Biochemist: The target is Protease II from Enterobacteriaceae, possibly just one domain of it. The binder is a nanobody, and both chains are numbered sequentially from the first residue shown.

Target sequence: MGGMAITPDNTIMALAEDFLSRRQYGIRFRNLETGNWYPELLDNVEPSFVWANDSWTFYYVRKHPVTLLPYQVWRHAIGTPASQDKLIYEKKTIPITSACIKRPRSTM

Starting nanobody: QVQLVESGGGLVQAGGSLRLSCAASGATSIGIVDTWFRQAPGKEREFVAAVESIGGDTTYLPSVKGRFTISRDNAKNTVYLQMSSLKPEDTAVYYCGGIYLDYDDYGALEAYWGQGTQVTVSS

Structural biologist: Every structure and every binding outcome we discuss is computed, not measured.

Biochemist: Trial 1 makes four replacements: I30->L and V33->F in CDR1, E52->M and G55->D in CDR2. Would they help or hurt the interaction with the target?

Structural biologist: Hurt, by prediction, so the starting design stays the best design so far. There, I30 rests on the target's Y89, V33 on Y59, and E52 hydrogen-bonds to Y59 and forms salt bridges with R75 and K86. G55 has no lasting contact. The variant can't be placed reliably, so its new contacts are unknown. One inference is that uncharged M52 cannot pair with two basic residues, but four changes came together.

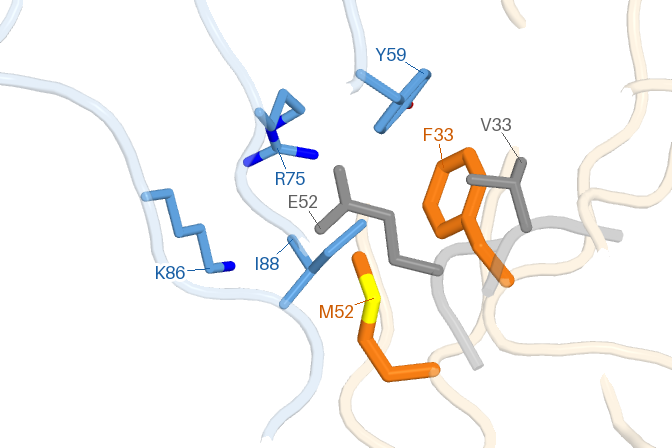
Close-up of E52->M and V33->F, with the old side chains gray, the new ones orange and the target's Y59, R75, K86 and I88 blue. Here and below, any dashes link polar atoms that lie close in one sampled model; only those that persist from model to model count as bonds in the text.

Biochemist: Trial 2 has I32->V and V33->P in CDR1, G55->K in CDR2 and E110->V in CDR3. Your verdict: a help, a hindrance, or neither for binding?

Structural biologist: A predicted hindrance; the starting design remains the best. I32 normally sits among the target's Y59, V73 and Y89, V33 lies on Y59, and E110 only grazes V50. Again the model gives no dependable placement. Proline stiffens a backbone, which may disturb CDR1, though that is an inference and the other three changes could matter as much.

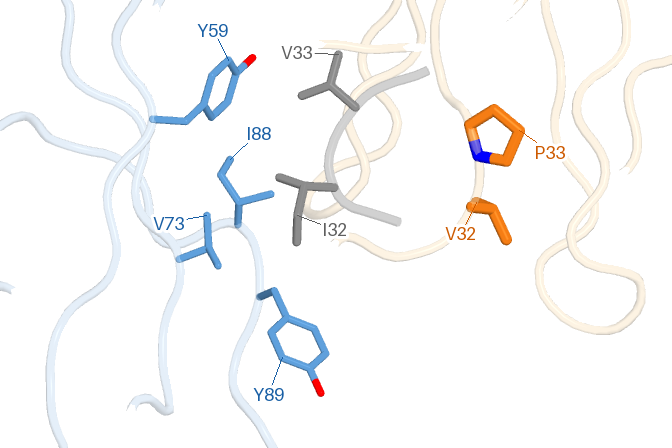
Close-up of I32->V and V33->P, laid onto the earlier design's pose, with the target's Y59, V73, I88 and Y89.

Biochemist: Trial 3 pairs E52->L in CDR2 with Y103->V in CDR3. Label it gain, loss, or neutral with respect to binding.

Structural biologist: Loss, in the predictions, and nothing is carried forward. E52 supplies the hydrogen bond to the target's Y59 and the salt bridges to R75 and K86, while Y103 lies against K91. The variant's pose is too uncertain to read. Leucine has no charge to offer R75 and K86, a likely part of the loss, but Y103->V is not separated from it.

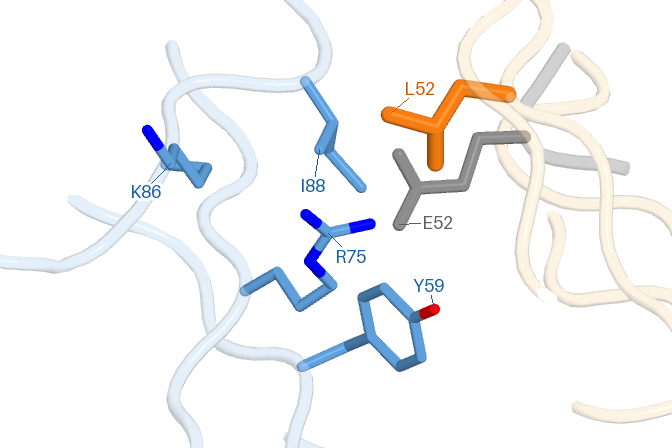
Close-up of E52->L, with the target's Y59, R75, K86 and I88.

Biochemist: In trial 4, I54->R in CDR2 joins Y106->V in CDR3. Does this make the binder stick better to the target?

Structural biologist: Yes, predicted binding improves, and this becomes the best design so far. I54 was against the target's Y89; R54 lies along I88. Y106 merely brushed P70, whereas V106 nestles against P70, Y71 and K91. Y103 also gains a backbone hydrogen bond to K91, while L101 loses V73 and L109 loses Y60. Perhaps the smaller, nonpolar valine suits the P70 area better, but the two replacements cannot be credited separately.

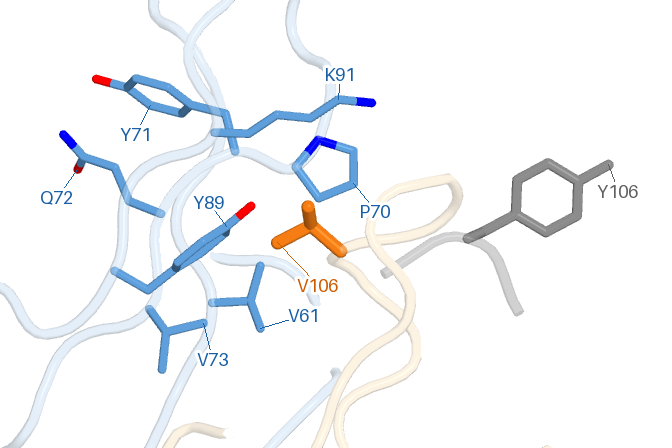
Close-up of Y106->V, with the old binder laid onto the new pose and the target's V61, P70, Y71, Q72, V73, Y89 and K91.

Biochemist: Trial 5 changes R54->V in CDR2 and Y103->E in CDR3. Is it predicted to strengthen or weaken binding?

Structural biologist: Predicted to weaken it, so R54 and Y103 stay. V54 still lies on the target's I88, as R54 did. Y103 had both a backbone hydrogen bond and side-chain contact with K91; E103 just skims that lysine. The opposite charges evidently don't secure a firm contact here. The lost tyrosine contacts may explain the result, though the loss of R54 could contribute.

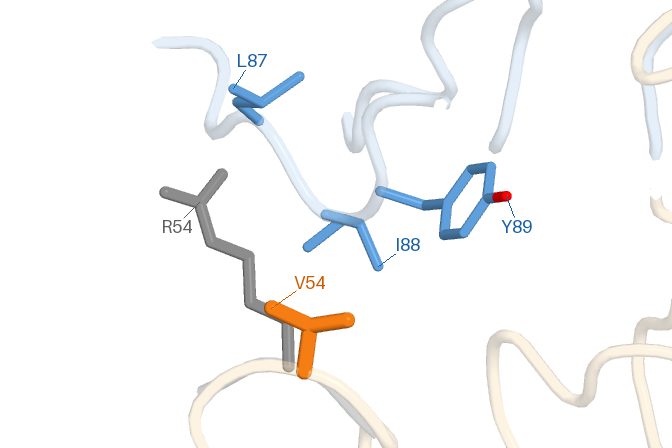
Close-up of R54->V, with the target's L87, I88 and Y89.

Biochemist: Trial 6 is a single replacement in CDR3, G107->D. Gain, loss or no change?

Structural biologist: Loss, and a large one by prediction; G107 stays. Its backbone hydrogen-bonds to the target's S48. Aspartate adds both bulk and negative charge at this spot, but the modelled placement is unreliable, so the contacts don't tell us which matters.

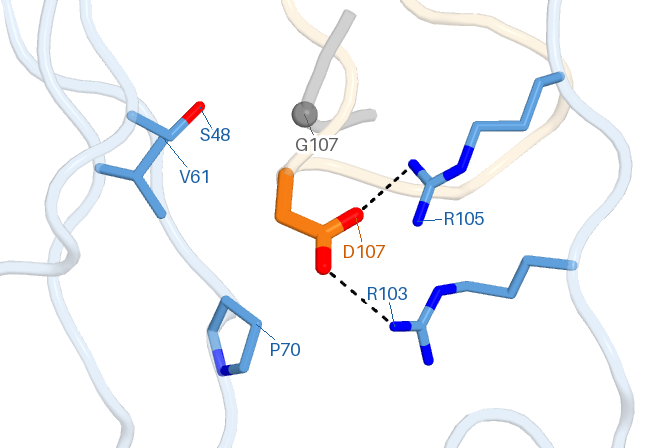
Close-up of G107->D, with the target's S48, V61, P70, R103 and R105.

Biochemist: Trial 7 is another single replacement, V33->M in CDR1. Help or hurt?

Structural biologist: Help, according to the predictions, and M33 joins the best design so far. Both V33 and M33 rest on the target's Y59, so the list of partners doesn't change. I'd infer that the longer, flexible, nonpolar methionine covers more of the tyrosine. Nothing else changed, so the gain belongs to this replacement.

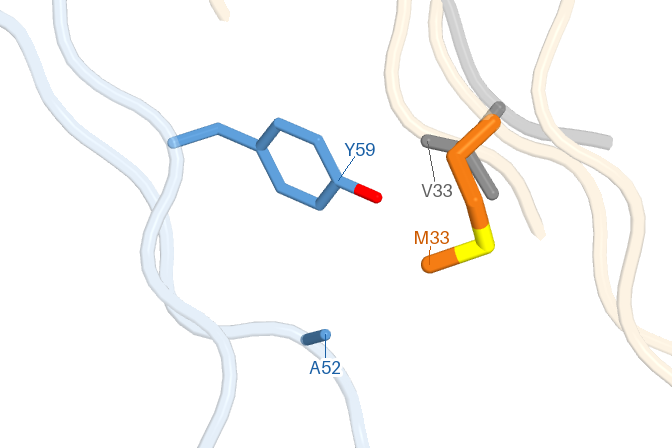
Close-up of V33->M, with the target's A52 and Y59.

Biochemist: Trial 8 has S53->A and D57->S, both in CDR2. A help, a hindrance, or neither?

Structural biologist: A hindrance, as modelled, and neither is kept. D57 forms salt bridges with the target's R75 and K86; S57 only brushes R75. E52 loses its salt bridge with K86 as well. S53 had just a glancing contact with I88, and A53 has none that lasts. The likely reason is that neutral serine can't replace aspartate's charge beside two basic residues.

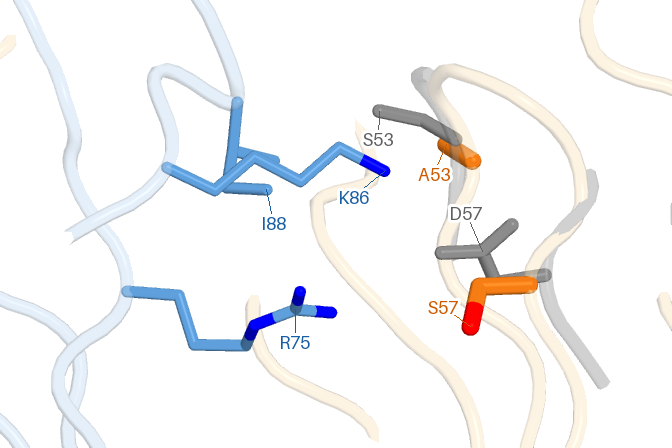
Close-up of D57->S and S53->A, with the target's R75, K86 and I88.

Biochemist: Trial 9 combines I30->V and I32->V in CDR1 with L109->F and E110->S in CDR3. Gain, loss, or neutral?

Structural biologist: Loss, predicted to be large, so the best design is unchanged. I30 touches the target's Y89, I32 touches Y59, V73 and Y89, and L109 fills a nonpolar area formed by V50, Y59, V61 and V73. E110 is marginal, near V50. The new pose can't be trusted. Trimming two isoleucines while enlarging L109 may spoil the fit, but the four changes can't be untangled.

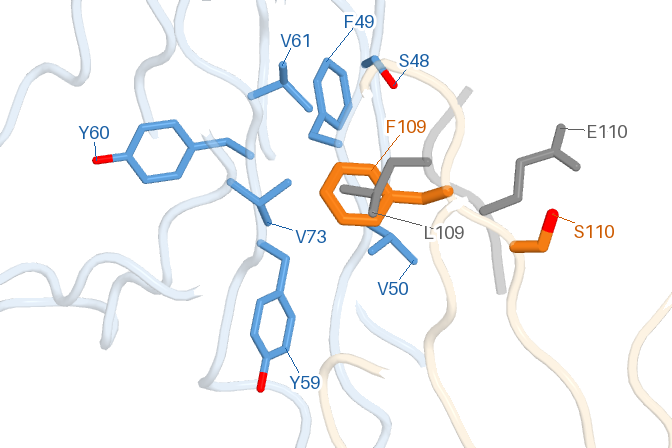
Close-up of L109->F and E110->S, with the target's S48, F49, V50, Y59, Y60, V61 and V73.

Biochemist: For trial 10, T35->Q in CDR1 and E110->V in CDR3: does the binder stick better?

Structural biologist: No, predicted binding gets worse, and both are dropped. Q35 grazes the target's N53 just as T35 did, while V110 loses E110's slight contact with V50. L109 gains a backbone hydrogen bond to S48 and contact with Y60 but leaves V50, and Y103 loses its backbone hydrogen bond to K91. With gains and losses mixed, the contacts don't clearly explain the result.

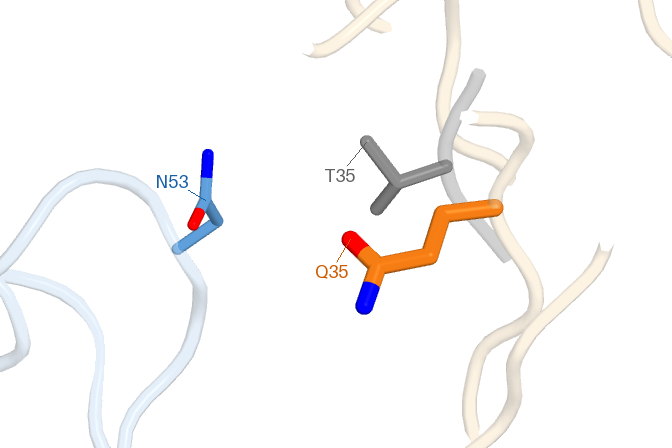
Close-up of T35->Q, with the target's N53.

Biochemist: Trial 11 takes M33->V in CDR1 with L101->A, Y103->D and V106->D in CDR3. Stronger or weaker?

Structural biologist: Weaker, in the predictions; the best design keeps all four original residues. V33 still meets the target's Y59, and A101 still meets Y89. D103, however, loses K91, and D106 swaps V106's contacts with P70, Y71 and K91 for light touches on L69 and K91. The whole binder shifts: I30 leaves Y89, while F47 reaches the target's N53 and D54. Putting charge where V106 met nonpolar surface probably costs something, but no single change can be blamed.

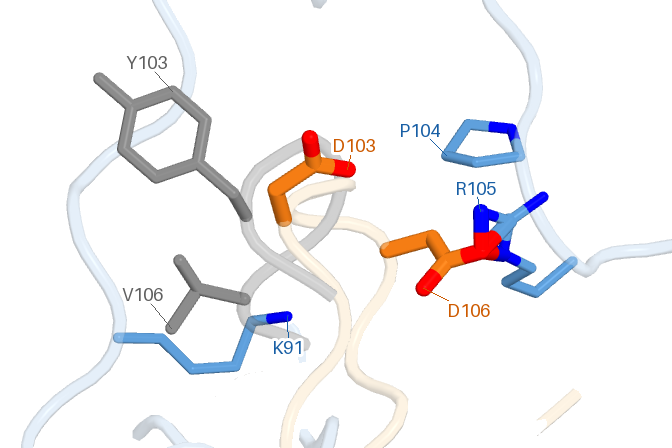
Close-up of V106->D and Y103->D, with the old binder laid onto the new pose and the target's K91, P104 and R105.

Biochemist: Trial 12 returns to G107->D, alone, now with M33 present. Gain, loss or no change?

Structural biologist: Loss, again large by prediction, and G107 stays. This time the pose is readable. D107 keeps the backbone hydrogen bond to the target's S48 and adds contact with P70, but it also sits near E46. Repulsion between the two negative charges is a reasonable inference for the loss.

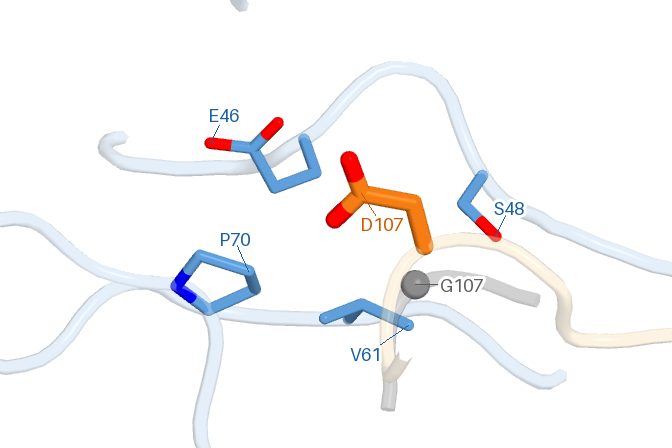
Close-up of G107->D, with the target's E46, S48, V61 and P70.

Biochemist: Trial 13 brings I30->P in CDR1 and Y103->L in CDR3. Help or hurt?

Structural biologist: Hurt, and badly, by prediction; I30 and Y103 remain. I30 covers the target's Y89, and Y103 holds K91 through its backbone and side chain. The variant has no trustworthy pose. Proline's rigidity may disrupt CDR1, but this trial doesn't separate it from Y103->L.

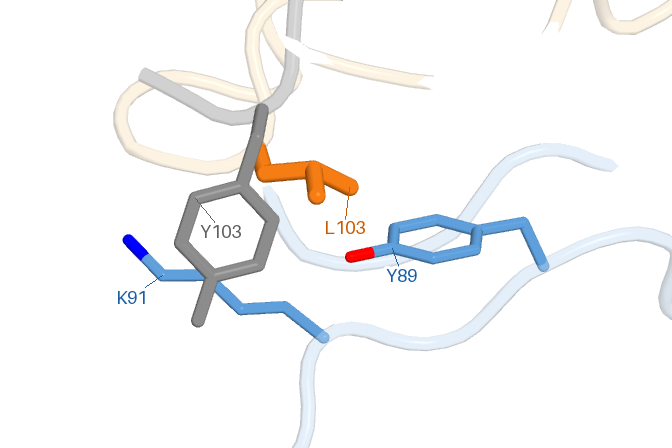
Close-up of Y103->L, with the target's Y89 and K91.

Biochemist: Trial 14 sets I32->V in CDR1 beside Y103->H in CDR3. Your verdict?

Structural biologist: A hindrance, with a large predicted loss, so neither is carried forward. V32 keeps the target's Y59 but loses V73 and Y89. H103 gains a hydrogen bond to Y89 and gives up both contacts with K91. Valine is smaller than isoleucine and probably fills less of the nonpolar pocket, though the histidine may share the blame.

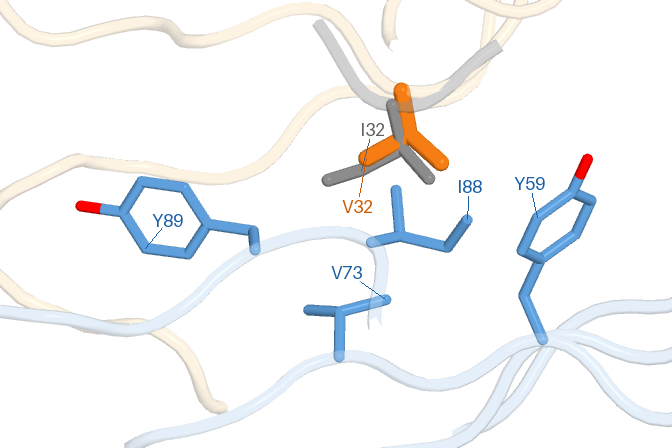
Close-up of I32->V, with the target's Y59, V73, I88 and Y89.

Biochemist: Trial 15 goes larger with I32->F in CDR1, plus S53->N in CDR2. Gain, loss, or neutral?

Structural biologist: Loss, and a large one as predicted; I32 and S53 stay. F32 touches the target's Y59, V73 and Y89 as before, and adds I88. Yet D57 loses its salt bridges with R75 and K86, and E52 loses K86. The binder's N53 makes no lasting contact. My inference is that the extra nonpolar contact doesn't repay the lost charge pairs; which replacement disturbs them is unclear.

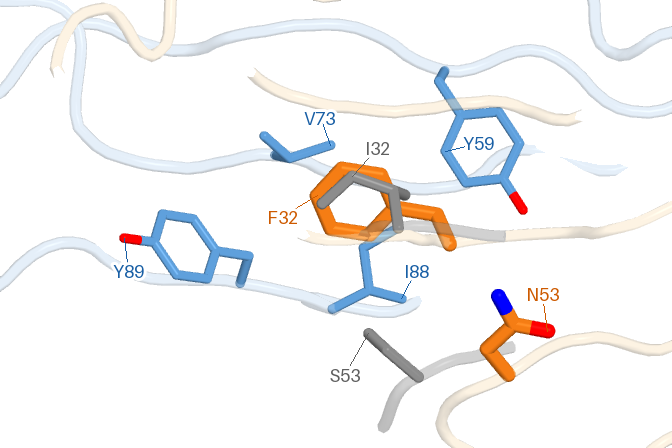
Close-up of I32->F and S53->N, with the target's Y59, V73, I88 and Y89.

Biochemist: Trial 16 makes four replacements in CDR3: L101->W, Y103->L, G107->D and A111->Q. Does binding improve?

Structural biologist: Yes, predicted binding improves, and this is the new best design. L101 touched only the target's Y89; W101 spreads over V61, P70, Y71, Q72, V73, Y89 and K91. D107 keeps its backbone hydrogen bond to S48 and now forms a salt bridge with K91. L103 has little contact left with K91, Q111 adds only a light touch on N53, and V106 gives up P70 and Y71. Tryptophan's broad aromatic surface probably helps, but the credit belongs to the set.

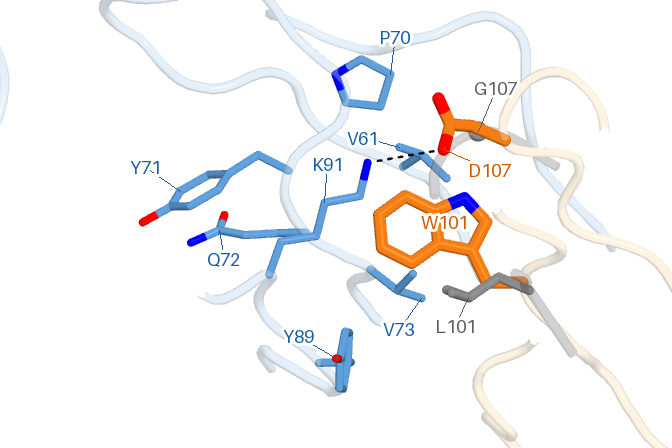
Close-up of L101->W and G107->D, with the target's V61, P70, Y71, Q72, V73, Y89 and K91.

Biochemist: That was the last trial. Which design is best overall?

Structural biologist: The one from trial 16, predicted to bind far better than the start. It carries V33->M, I54->R, L101->W, Y103->L, Y106->V, G107->D and A111->Q.

Final nanobody: QVQLVESGGGLVQAGGSLRLSCAASGATSIGIMDTWFRQAPGKEREFVAAVESRGGDTTYLPSVKGRFTISRDNAKNTVYLQMSSLKPEDTAVYYCGGIYWDLDDVDALEQYWGQGTQVTVSS

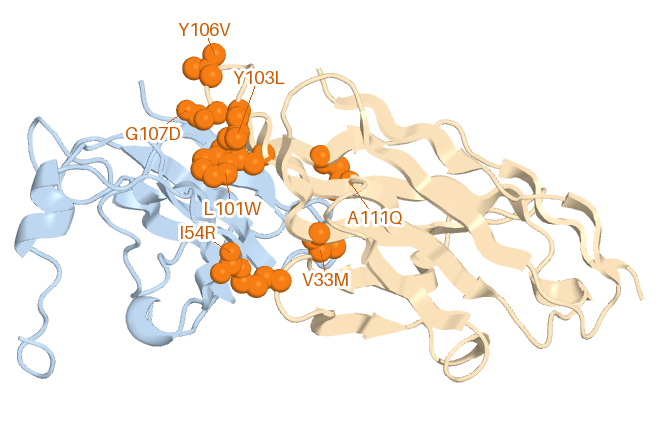
The whole final complex, with the target pale blue, the binder pale orange and the side chains that differ from the start as orange spheres.

Biochemist: So what does this target want from a binder?

Structural biologist: The predictions favor acids at 52 and 57 in CDR2, facing the target's R75 and K86. Every trial that replaced either one lost, though always alongside other changes. In CDR1 they favor isoleucine at 30 and 32 against the tyrosines, and methionine at 33, the one gain isolated to a single replacement.

Biochemist: And CDR3?

Structural biologist: A broad aromatic at 101 and leucine at 109, both against nonpolar and tyrosine-rich surface. The support for W101 comes from a combined trial, as does that for R54 in CDR2.

Biochemist: What should be avoided?

Structural biologist: Neutral residues at 52 or 57, and proline at 30 or 33, with the caveat that none was tested alone. Acids at 103 and 106 also appear only in losing combinations. Position 107 depends on its surroundings: aspartate alone loses twice, yet it belongs to the best design, where it pairs with K91. Position 103 is unsettled too, since leucine appears in both a losing and a winning set.